Student: The target is acylphosphatase from Methanosarcinales: MKTVQIIVTGRVQGVGFRYFTVRCANDLGLCGWVRNLPDGSVETAIQGQGEKIEEMIRLLKQGPGAANVSGLEIKEIESGSEELSGFAMRF

The starting nanobody, numbered sequentially along its chain, is: EVQLVESGGGLVQPGRSLTLSCAASGFSISGYQMGWYRQAPGKQRELVAAIIGTYPTYADSVKGRFTISRDNAKNSIYLQMNSLRPEDTALYYCAAQSMYGSNEIYWGQGTQVTVSS

In silico complex, binder last:
């Protein structure tokens, strides 16, 4: 069980990226959240098994068809105490 | 023009059930993450449940007791709350966040749920 924070850069807002992220994370059984940042990037926190997190990272690099991902910044972080039993957009 | 209207709150005894409803107007919920939040006196507003597409998410404190659902044809979401406890007492809000557009979140006015003997 590990948690990673990822900042996704590129043409990633307004292209269905957050929905793509939620769908993929739920299919992989990962918990966490995703949100748009004011600078045009997407931030996500992903919690689960390392193998599933690696697969999720591969999917995020691809993105949905309308997205153009130019980079990912990945940082392992400590799990928070306010856990969700799924994956949703955050405000 | 965007409106979320919650209903179904009330006073109930511990162990009983309630169903909350939220009717949306001014937009189609199919393009939104829909959710339920709650705020107890003196506490921060917290996520209870959210649904995006067919994927529900629950706070750990309500998992197994509460079920979120959506009906796109009625442009509404629901929260079935079973096995209610005094700590579920709060003002419950419906919320909507677009999957494709702005970062704005739309809030309803809230419906009070009180669980007391």
């Amino acid at each position: 069980m590990k948690t990673v924070q990822i900042i996704v850069t590129g043409r990633v807002q307004g292209v269905g990226f957050r929905y793509f992220t939620v769908r993929c994370a739920n299919d992989l059984g990962l918990c966490g959240w995703v949100r748009n940042l004011p600078d045009g990037s997407v931030e996500t926190a992903i919690q689960g098994q390392g193998e599933k997190i690696e697969e999720m990272i591969r999917l995020l690099k691809q993105g949905p068809g309308a997205a153009n991902v130019s980079g990912l910044e990945i940082k392992e972080i400590e799990s928070g105490s306010e856990e969700l039993s799924g994956f949703a957009m955050r405000f | 023009e965007v409106q979320l209207v919650e209903s179904g709150g009330g006073l109930v005894q511990p162990g009983r059930s309630l169903t909350l409803s939220c009717a949306a107007s001014g937009f189609s919920i199919s393009g939104y993450q829909m959710g339920w939040y709650r705020q107890a006196p003196g506490k921060q507003r917290e996520l209870v449940a959210a649904i995006i597409g067919t994927y529900p998410t629950y706070a750990d404190s309500v998992k197994g007791r509460f079920t979120i659902s959506r009906d796109n044809a009625k442009n509404s979401i629901y929260l079935q709350m079973n096995s209610l406890r005094p700590e579920d007492t709060a003002l419950y809000y419906c919320a909507a966040q677009s999957m494709y557009g702005s970062n704005e979140i739309y809030w309803g006015q809230g419906t009070q749920v009180t669980v007391s003997s």

All structures and binding effects here are predicted by computation, not measured in a laboratory.

What does Ile52Arg in the binder's CDR2 do?

Tutor: It is expected to reduce affinity sharply. Ile52 rests against the target's Tyr19, Val22 and Met89, and with arginine no reliable binding pose emerges. A long, charged side chain probably suits this hydrophobic patch poorly. The starting design stays.

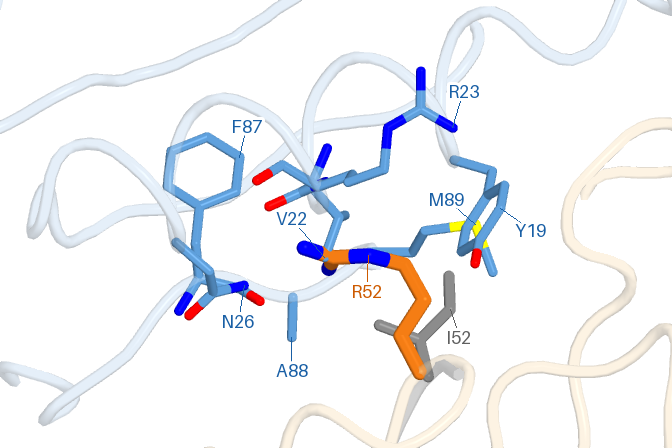
Ile52Arg is overlaid on the earlier pose, with the old side chain gray, the new one orange, and target residues including Tyr19, Val22 and Met89 blue. Only one of the repeated predictions is pictured each time, with dashes for its possible hydrogen bonds; the text goes by what most predictions agree on, which may be fewer bonds.

Student: What about Gln33Lys in CDR1?

Tutor: Predicted affinity decreases greatly. Gln33 lies against the target's Met89 and hydrogen-bonds to its backbone, whereas the lysine variant cannot be placed with confidence. Lysine probably cannot stand in for a neutral amide that both donates and accepts hydrogen bonds.

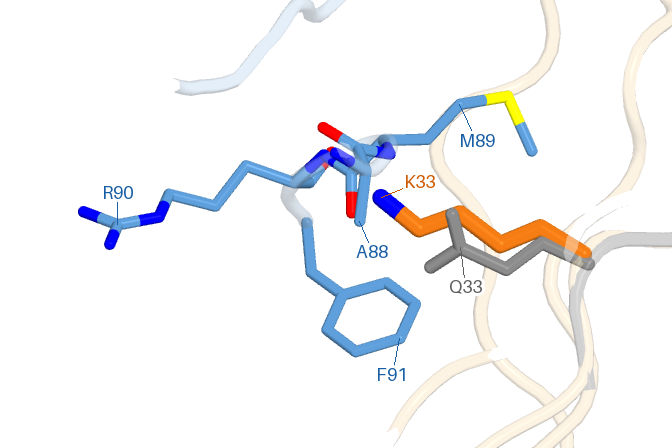
Gln33Lys is superimposed on the earlier pose near target residues Ala88 to Phe91.

Student: And Ala50Phe in CDR2 together with Gln97Phe in CDR3?

Tutor: That variant ranks far worse. Ala50 only grazes the target's Ala88, while Gln97 contacts Met89 and hydrogen-bonds to the Arg90 backbone. With both rings added, the pose is uncertain. Crowding is plausible, but neither swap can be blamed individually.

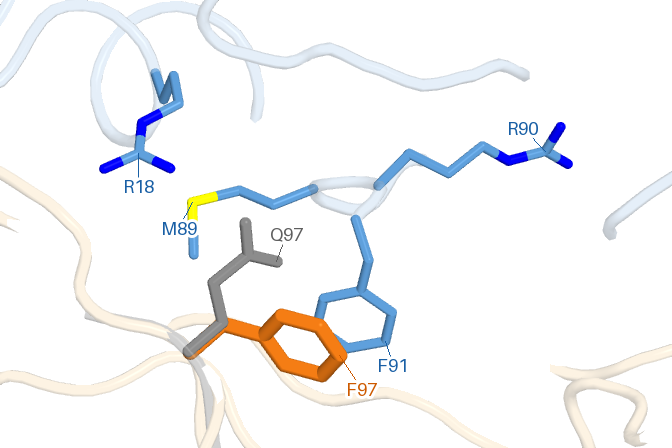
Gln97Phe is laid onto the earlier pose beside the target's Arg18, Met89, Arg90 and Phe91.

Student: How does Ile105Met in CDR3 fare?

Tutor: Predicted affinity is essentially unchanged, so the starting design stands. Both side chains pack against the target's Phe91, apparently trading one hydrophobic contact for a comparable one.

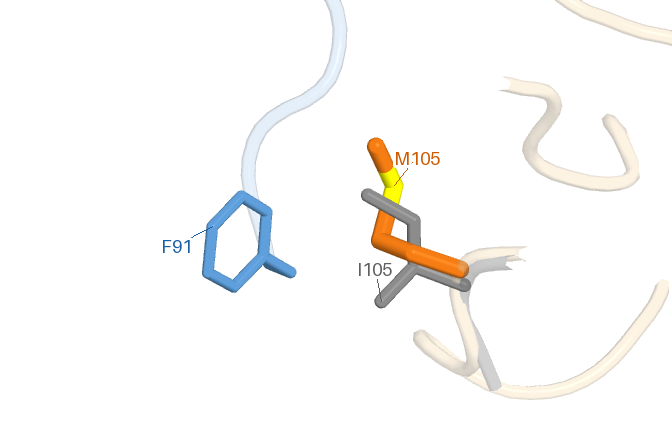
Ile105Met is shown beside the target's Phe91.

Student: What happens with Gln97Leu and Ser102Glu, both in CDR3?

Tutor: The pair is expected to enhance affinity, making this the best design so far. Leu97 gives up the hydrogen bond to the target's Arg90 backbone but packs against Met89, Arg90 and Phe91. Position 102 shifts from brushing the target's Arg18 to brushing Asn36. Elsewhere, binder Thr57 loses contact with target Leu84, and binder Tyr58 loses a backbone hydrogen bond to Ser85. Broader nonpolar packing may outweigh those losses, though the swaps' contributions cannot be separated.

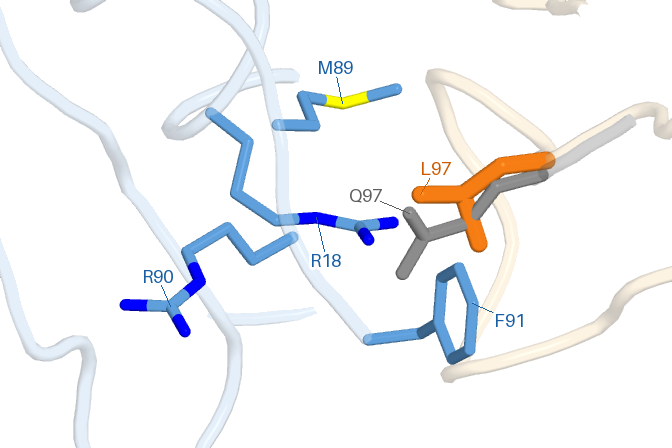
Gln97Leu appears with the target's Arg18, Met89, Arg90 and Phe91.

Student: From that design, what do Gln33Asp and the CDR2 swap Tyr55Asn do?

Tutor: The predicted effect is strongly negative. Beforehand, Gln33 bonds to the target's Met89 backbone, and Tyr55 lies on the helix residues Arg23 and Asn26 while hydrogen-bonding to Asp27. Afterwards there is no dependable pose. Both replacements are shorter and may fail to reach those partners.

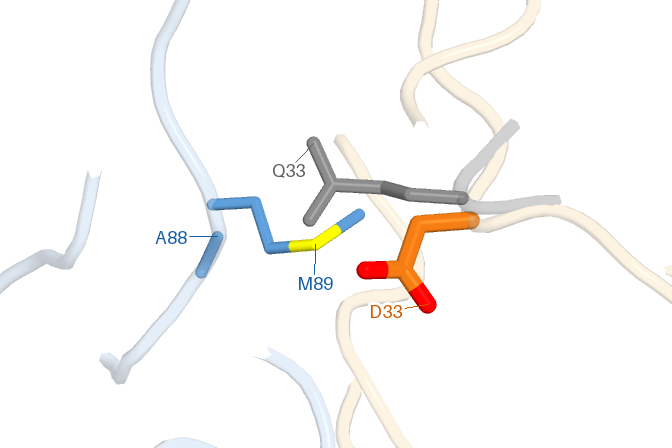
Gln33Asp is overlaid on the earlier pose by the target's Ala88 and Met89.

Student: How about Leu97Phe with Asn103Met in CDR3?

Tutor: This is expected to be a weaker binder, so neither swap is kept. Phe97 touches the same target residues as leucine, and Met103, like asparagine, meets the target's Asn36. The binder gains contacts with Ala88 and Leu84, but its Ile52 loses Met89 and its Tyr55 loses Arg23. The new side chains may shift how it sits.

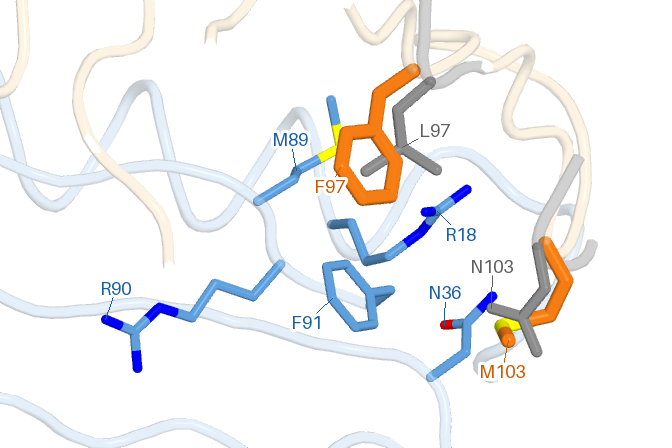
Leu97Phe and Asn103Met are shown with the target's Arg18, Asn36 and Met89 to Phe91.

Student: What does Ile105Leu do?

Tutor: Predicted affinity increases, and this becomes the best design so far. Leucine keeps the contact with the target's Phe91, and the binder's framework Asp60 now touches target Glu83. Leucine's branching may fit the ring better, although the contacts do not clearly explain why it helps where methionine does not.

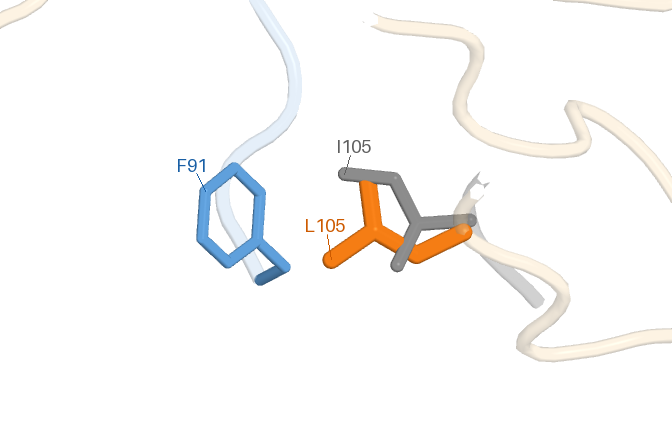
Ile105Leu is drawn next to the target's Phe91.

Student: And Gln33Trp combined with Tyr55Gln?

Tutor: It ranks far worse and is set aside. No trustworthy pose remains to preserve Gln33's bond to the target's Met89 or Tyr55's contacts with the helix. Tryptophan may be too bulky, glutamine may be a poor substitute for a flat ring, or both.

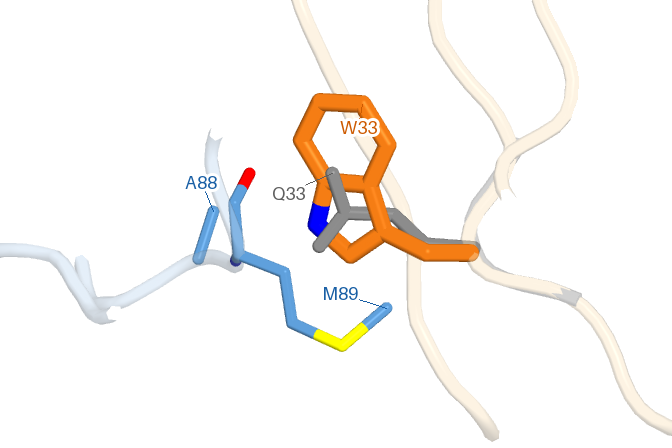
Gln33Trp is superimposed on the earlier pose near the target's Ala88 and Met89.

Student: What about Glu102Val?

Tutor: The predicted effect is positive, and the swap joins Leu97 and Leu105 in the best design so far. Glu102 uses its backbone to hydrogen-bond to the target's Arg18. Val102 instead packs against target Gln13 and bonds through its backbone to Asn36. A close approach of like charges, binder Asp60 and target Glu83, also disappears. A compact, uncharged side chain may let the loop settle more comfortably.

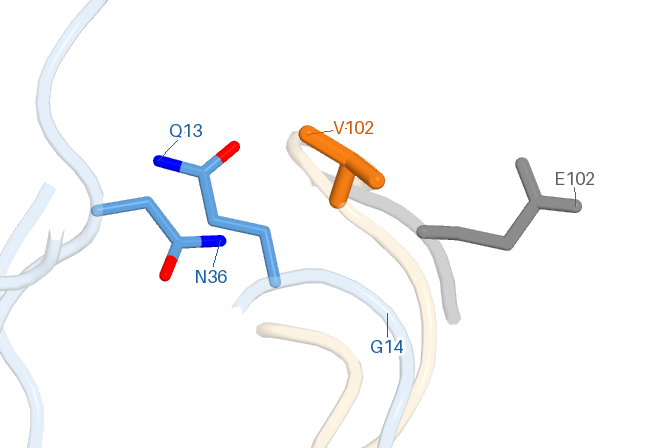
Glu102Val appears with the target's Gln13, Gly14 and Asn36.

Student: How does Gln33Met fare alongside Thr57Ser in CDR2?

Tutor: Together they are expected to reduce affinity greatly. Met33 packs against the target's Ala88 and Met89 but lacks glutamine's hydrogen bond. Thr57 touches target Leu84, Gly86 and Ala88 and bonds to the Phe87 backbone, while Ser57 retains only Gly86. Either loss could matter, and this variant cannot distinguish them.

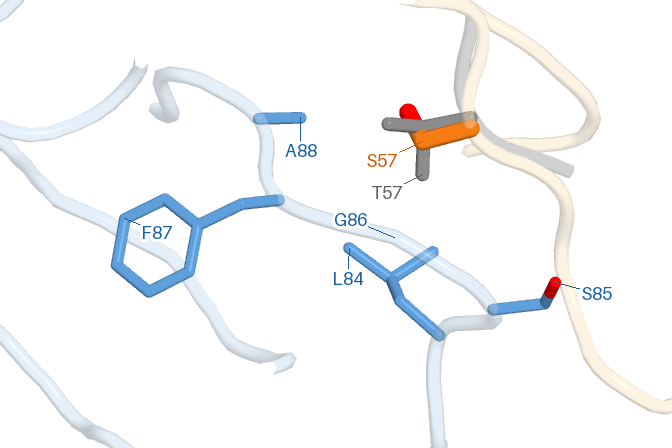
Thr57Ser is shown along target residues Leu84 to Ala88.

Student: What happens with Gly53His in CDR2?

Tutor: Predicted affinity falls steeply. Gly53 makes only glancing contact with the target's Tyr19, and histidine leaves the binding pose unresolved. There may be no room for a side chain, or the loop may need glycine's backbone flexibility.

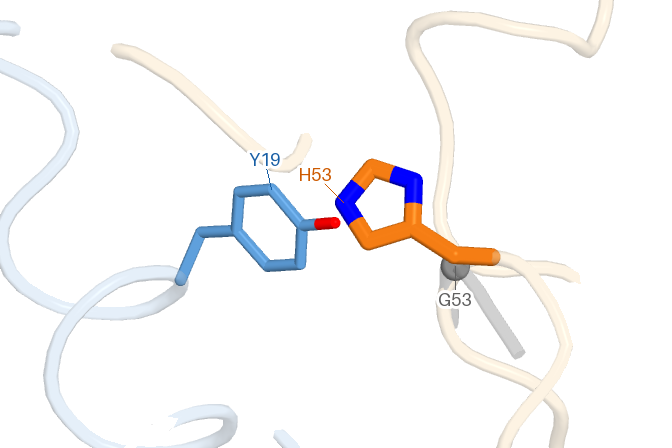
Gly53His is laid onto the earlier pose beside the target's Tyr19.

Student: And Thr57Ser by itself?

Tutor: It ranks about the same as the best design so far, which keeps threonine. Serine again holds only the contact with target Gly86, so the lost interactions seem dispensable. That points to Gln33Met as the likely cause of the earlier pair's large drop.

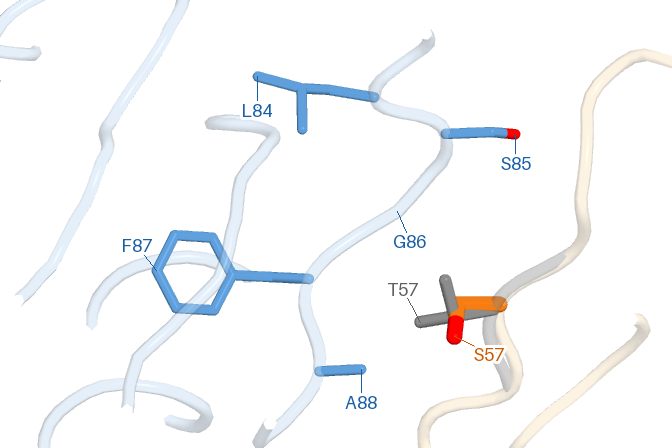
Thr57Ser alone is drawn with target residues Leu84 to Ala88.

Student: What do Tyr55Thr and Ala59Arg do in CDR2?

Tutor: Predicted affinity decreases, so both are dropped. Tyr55 covers the target's Arg23 and Asn26, whereas threonine scarcely reaches Asn26. Position 59 only skims target Glu83 with either side chain, so arginine gains no evident salt bridge. Binder Ile52 also loses Met89, and binder Thr57 loses Ala88. Removing the ring is a plausible cause, but it is not isolated here.

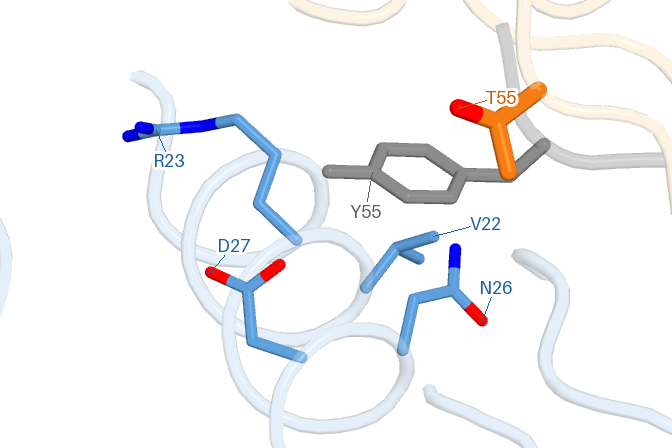
Tyr55Thr appears beside the target's Val22, Arg23, Asn26 and Asp27.

Student: How about Thr57Val?

Tutor: The predicted effect is neutral, and threonine stays. Valine has a similar shape without the hydroxyl, keeping the target's Gly86 and Ala88 while losing Leu84 and the bond to Phe87. As with serine, that hydrogen bond appears to add little.

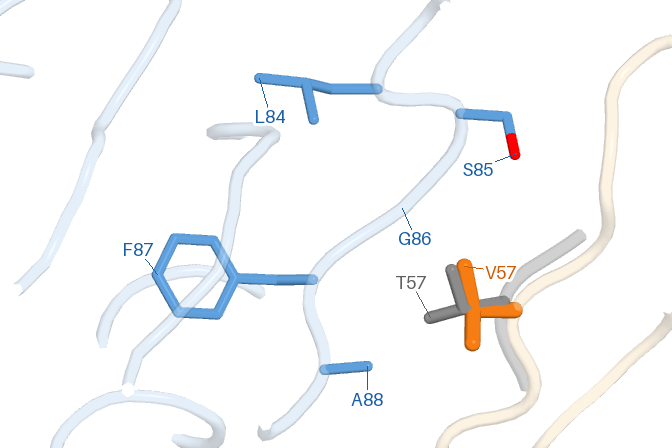
Thr57Val is shown against target residues Leu84 to Ala88.

Student: And the neighboring swap, Tyr58Lys?

Tutor: Expected affinity hardly moves, so it is not adopted. Tyr58 hydrogen-bonds to the target's Ser85 through its backbone, and lysine keeps part of that bonding, which may explain the tolerance. Binder Thr57 loses its hold on Leu84, Phe87 and Ala88, and binder Asp60 nears the like-charged Glu83, without an apparent net cost.

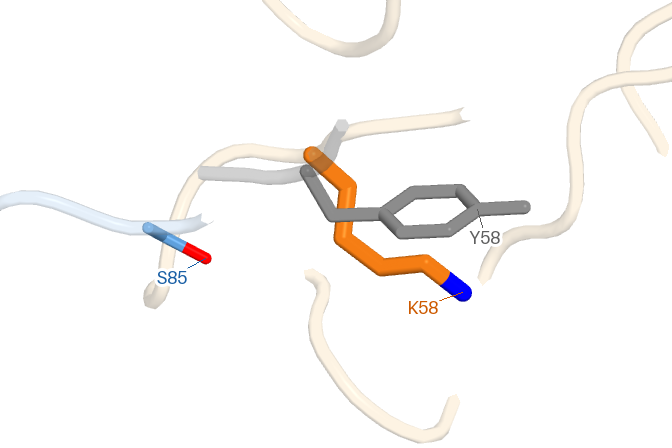
Tyr58Lys is drawn with the target's Ser85.

Student: What does Tyr55Glu do?

Tutor: This variant is expected to be a much weaker binder. Tyrosine's packing on the target's Arg23 and Asn26 gives way to an uncertain pose. Although glutamate could in principle pair with Arg23, it lacks the broad ring and may be repelled by the target's nearby Asp27.

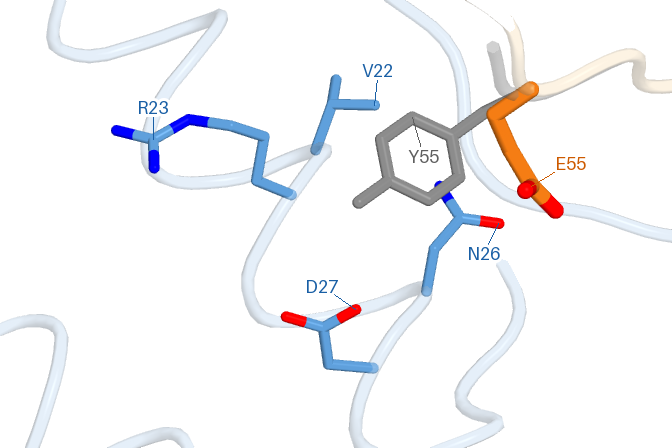
Tyr55Glu is overlaid on the earlier pose near the target's Val22, Arg23, Asn26 and Asp27.

Student: What about Gln33Leu?

Tutor: It ranks far worse, with no convincing pose. Leucine's side chain cannot reproduce glutamine's hydrogen bond to the target's Met89 backbone. Together with the lysine, aspartate, tryptophan and methionine variants, this suggests the site needs both glutamine's reach and its neutral amide.

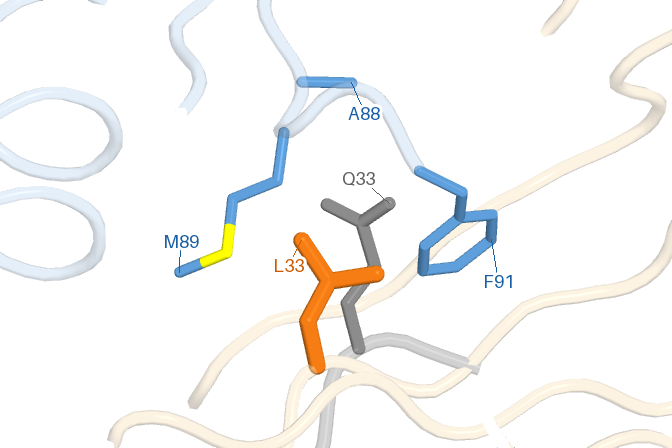
Gln33Leu is superimposed on the earlier pose by the target's Ala88, Met89 and Phe91.

Student: Which design is best overall?

Tutor: The one carrying Gln97Leu, Ser102Val and Ile105Leu, with position 102 passing through glutamate on the way. Its predicted affinity is far higher than the starting design's, and its interface is modelled confidently. Its sequence is: EVQLVESGGGLVQPGRSLTLSCAASGFSISGYQMGWYRQAPGKQRELVAAIIGTYPTYADSVKGRFTISRDNAKNSIYLQMNSLRPEDTALYYCAALSMYGVNELYWGQGTQVTVSS

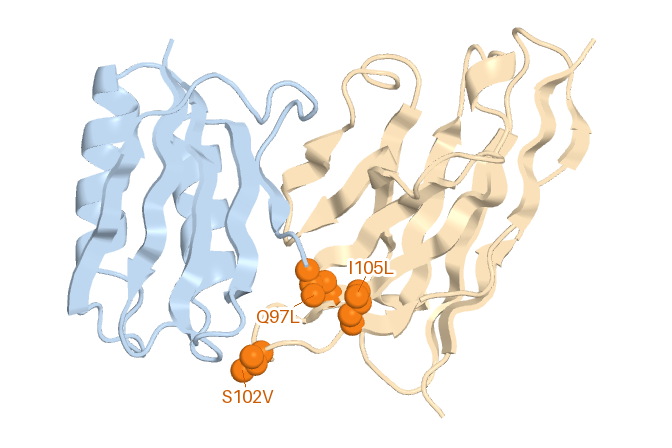
The whole final complex shows the target in pale blue and the binder in pale orange, with side chains that differ from the start as orange spheres.

Student: So what does this target want from a binder?

Tutor: The predictions favor a binder that grips both the target's C-terminal stretch and the helix carrying Tyr19. On the binder, Gln33 supplies an amide for the Met89 backbone, Ile52 a hydrophobic side chain for Tyr19, Val22 and Met89, and Tyr55 a ring for Arg23 and Asn26. Position 53 is best left as glycine.

In CDR3 they favor moderately sized aliphatic residues: leucines at 97 and 105 around the target's Phe91, and valine at 102 against its Gln13. Binder positions 57 and 58 are more forgiving, accepting serine or valine at the former and lysine at the latter.

They argue against replacing Gln33 or putting arginine at 52, histidine at 53 or glutamate at 55. Phenylalanine at 97 and smaller neutral residues at 55 also look unfavorable, though that evidence comes only from paired swaps.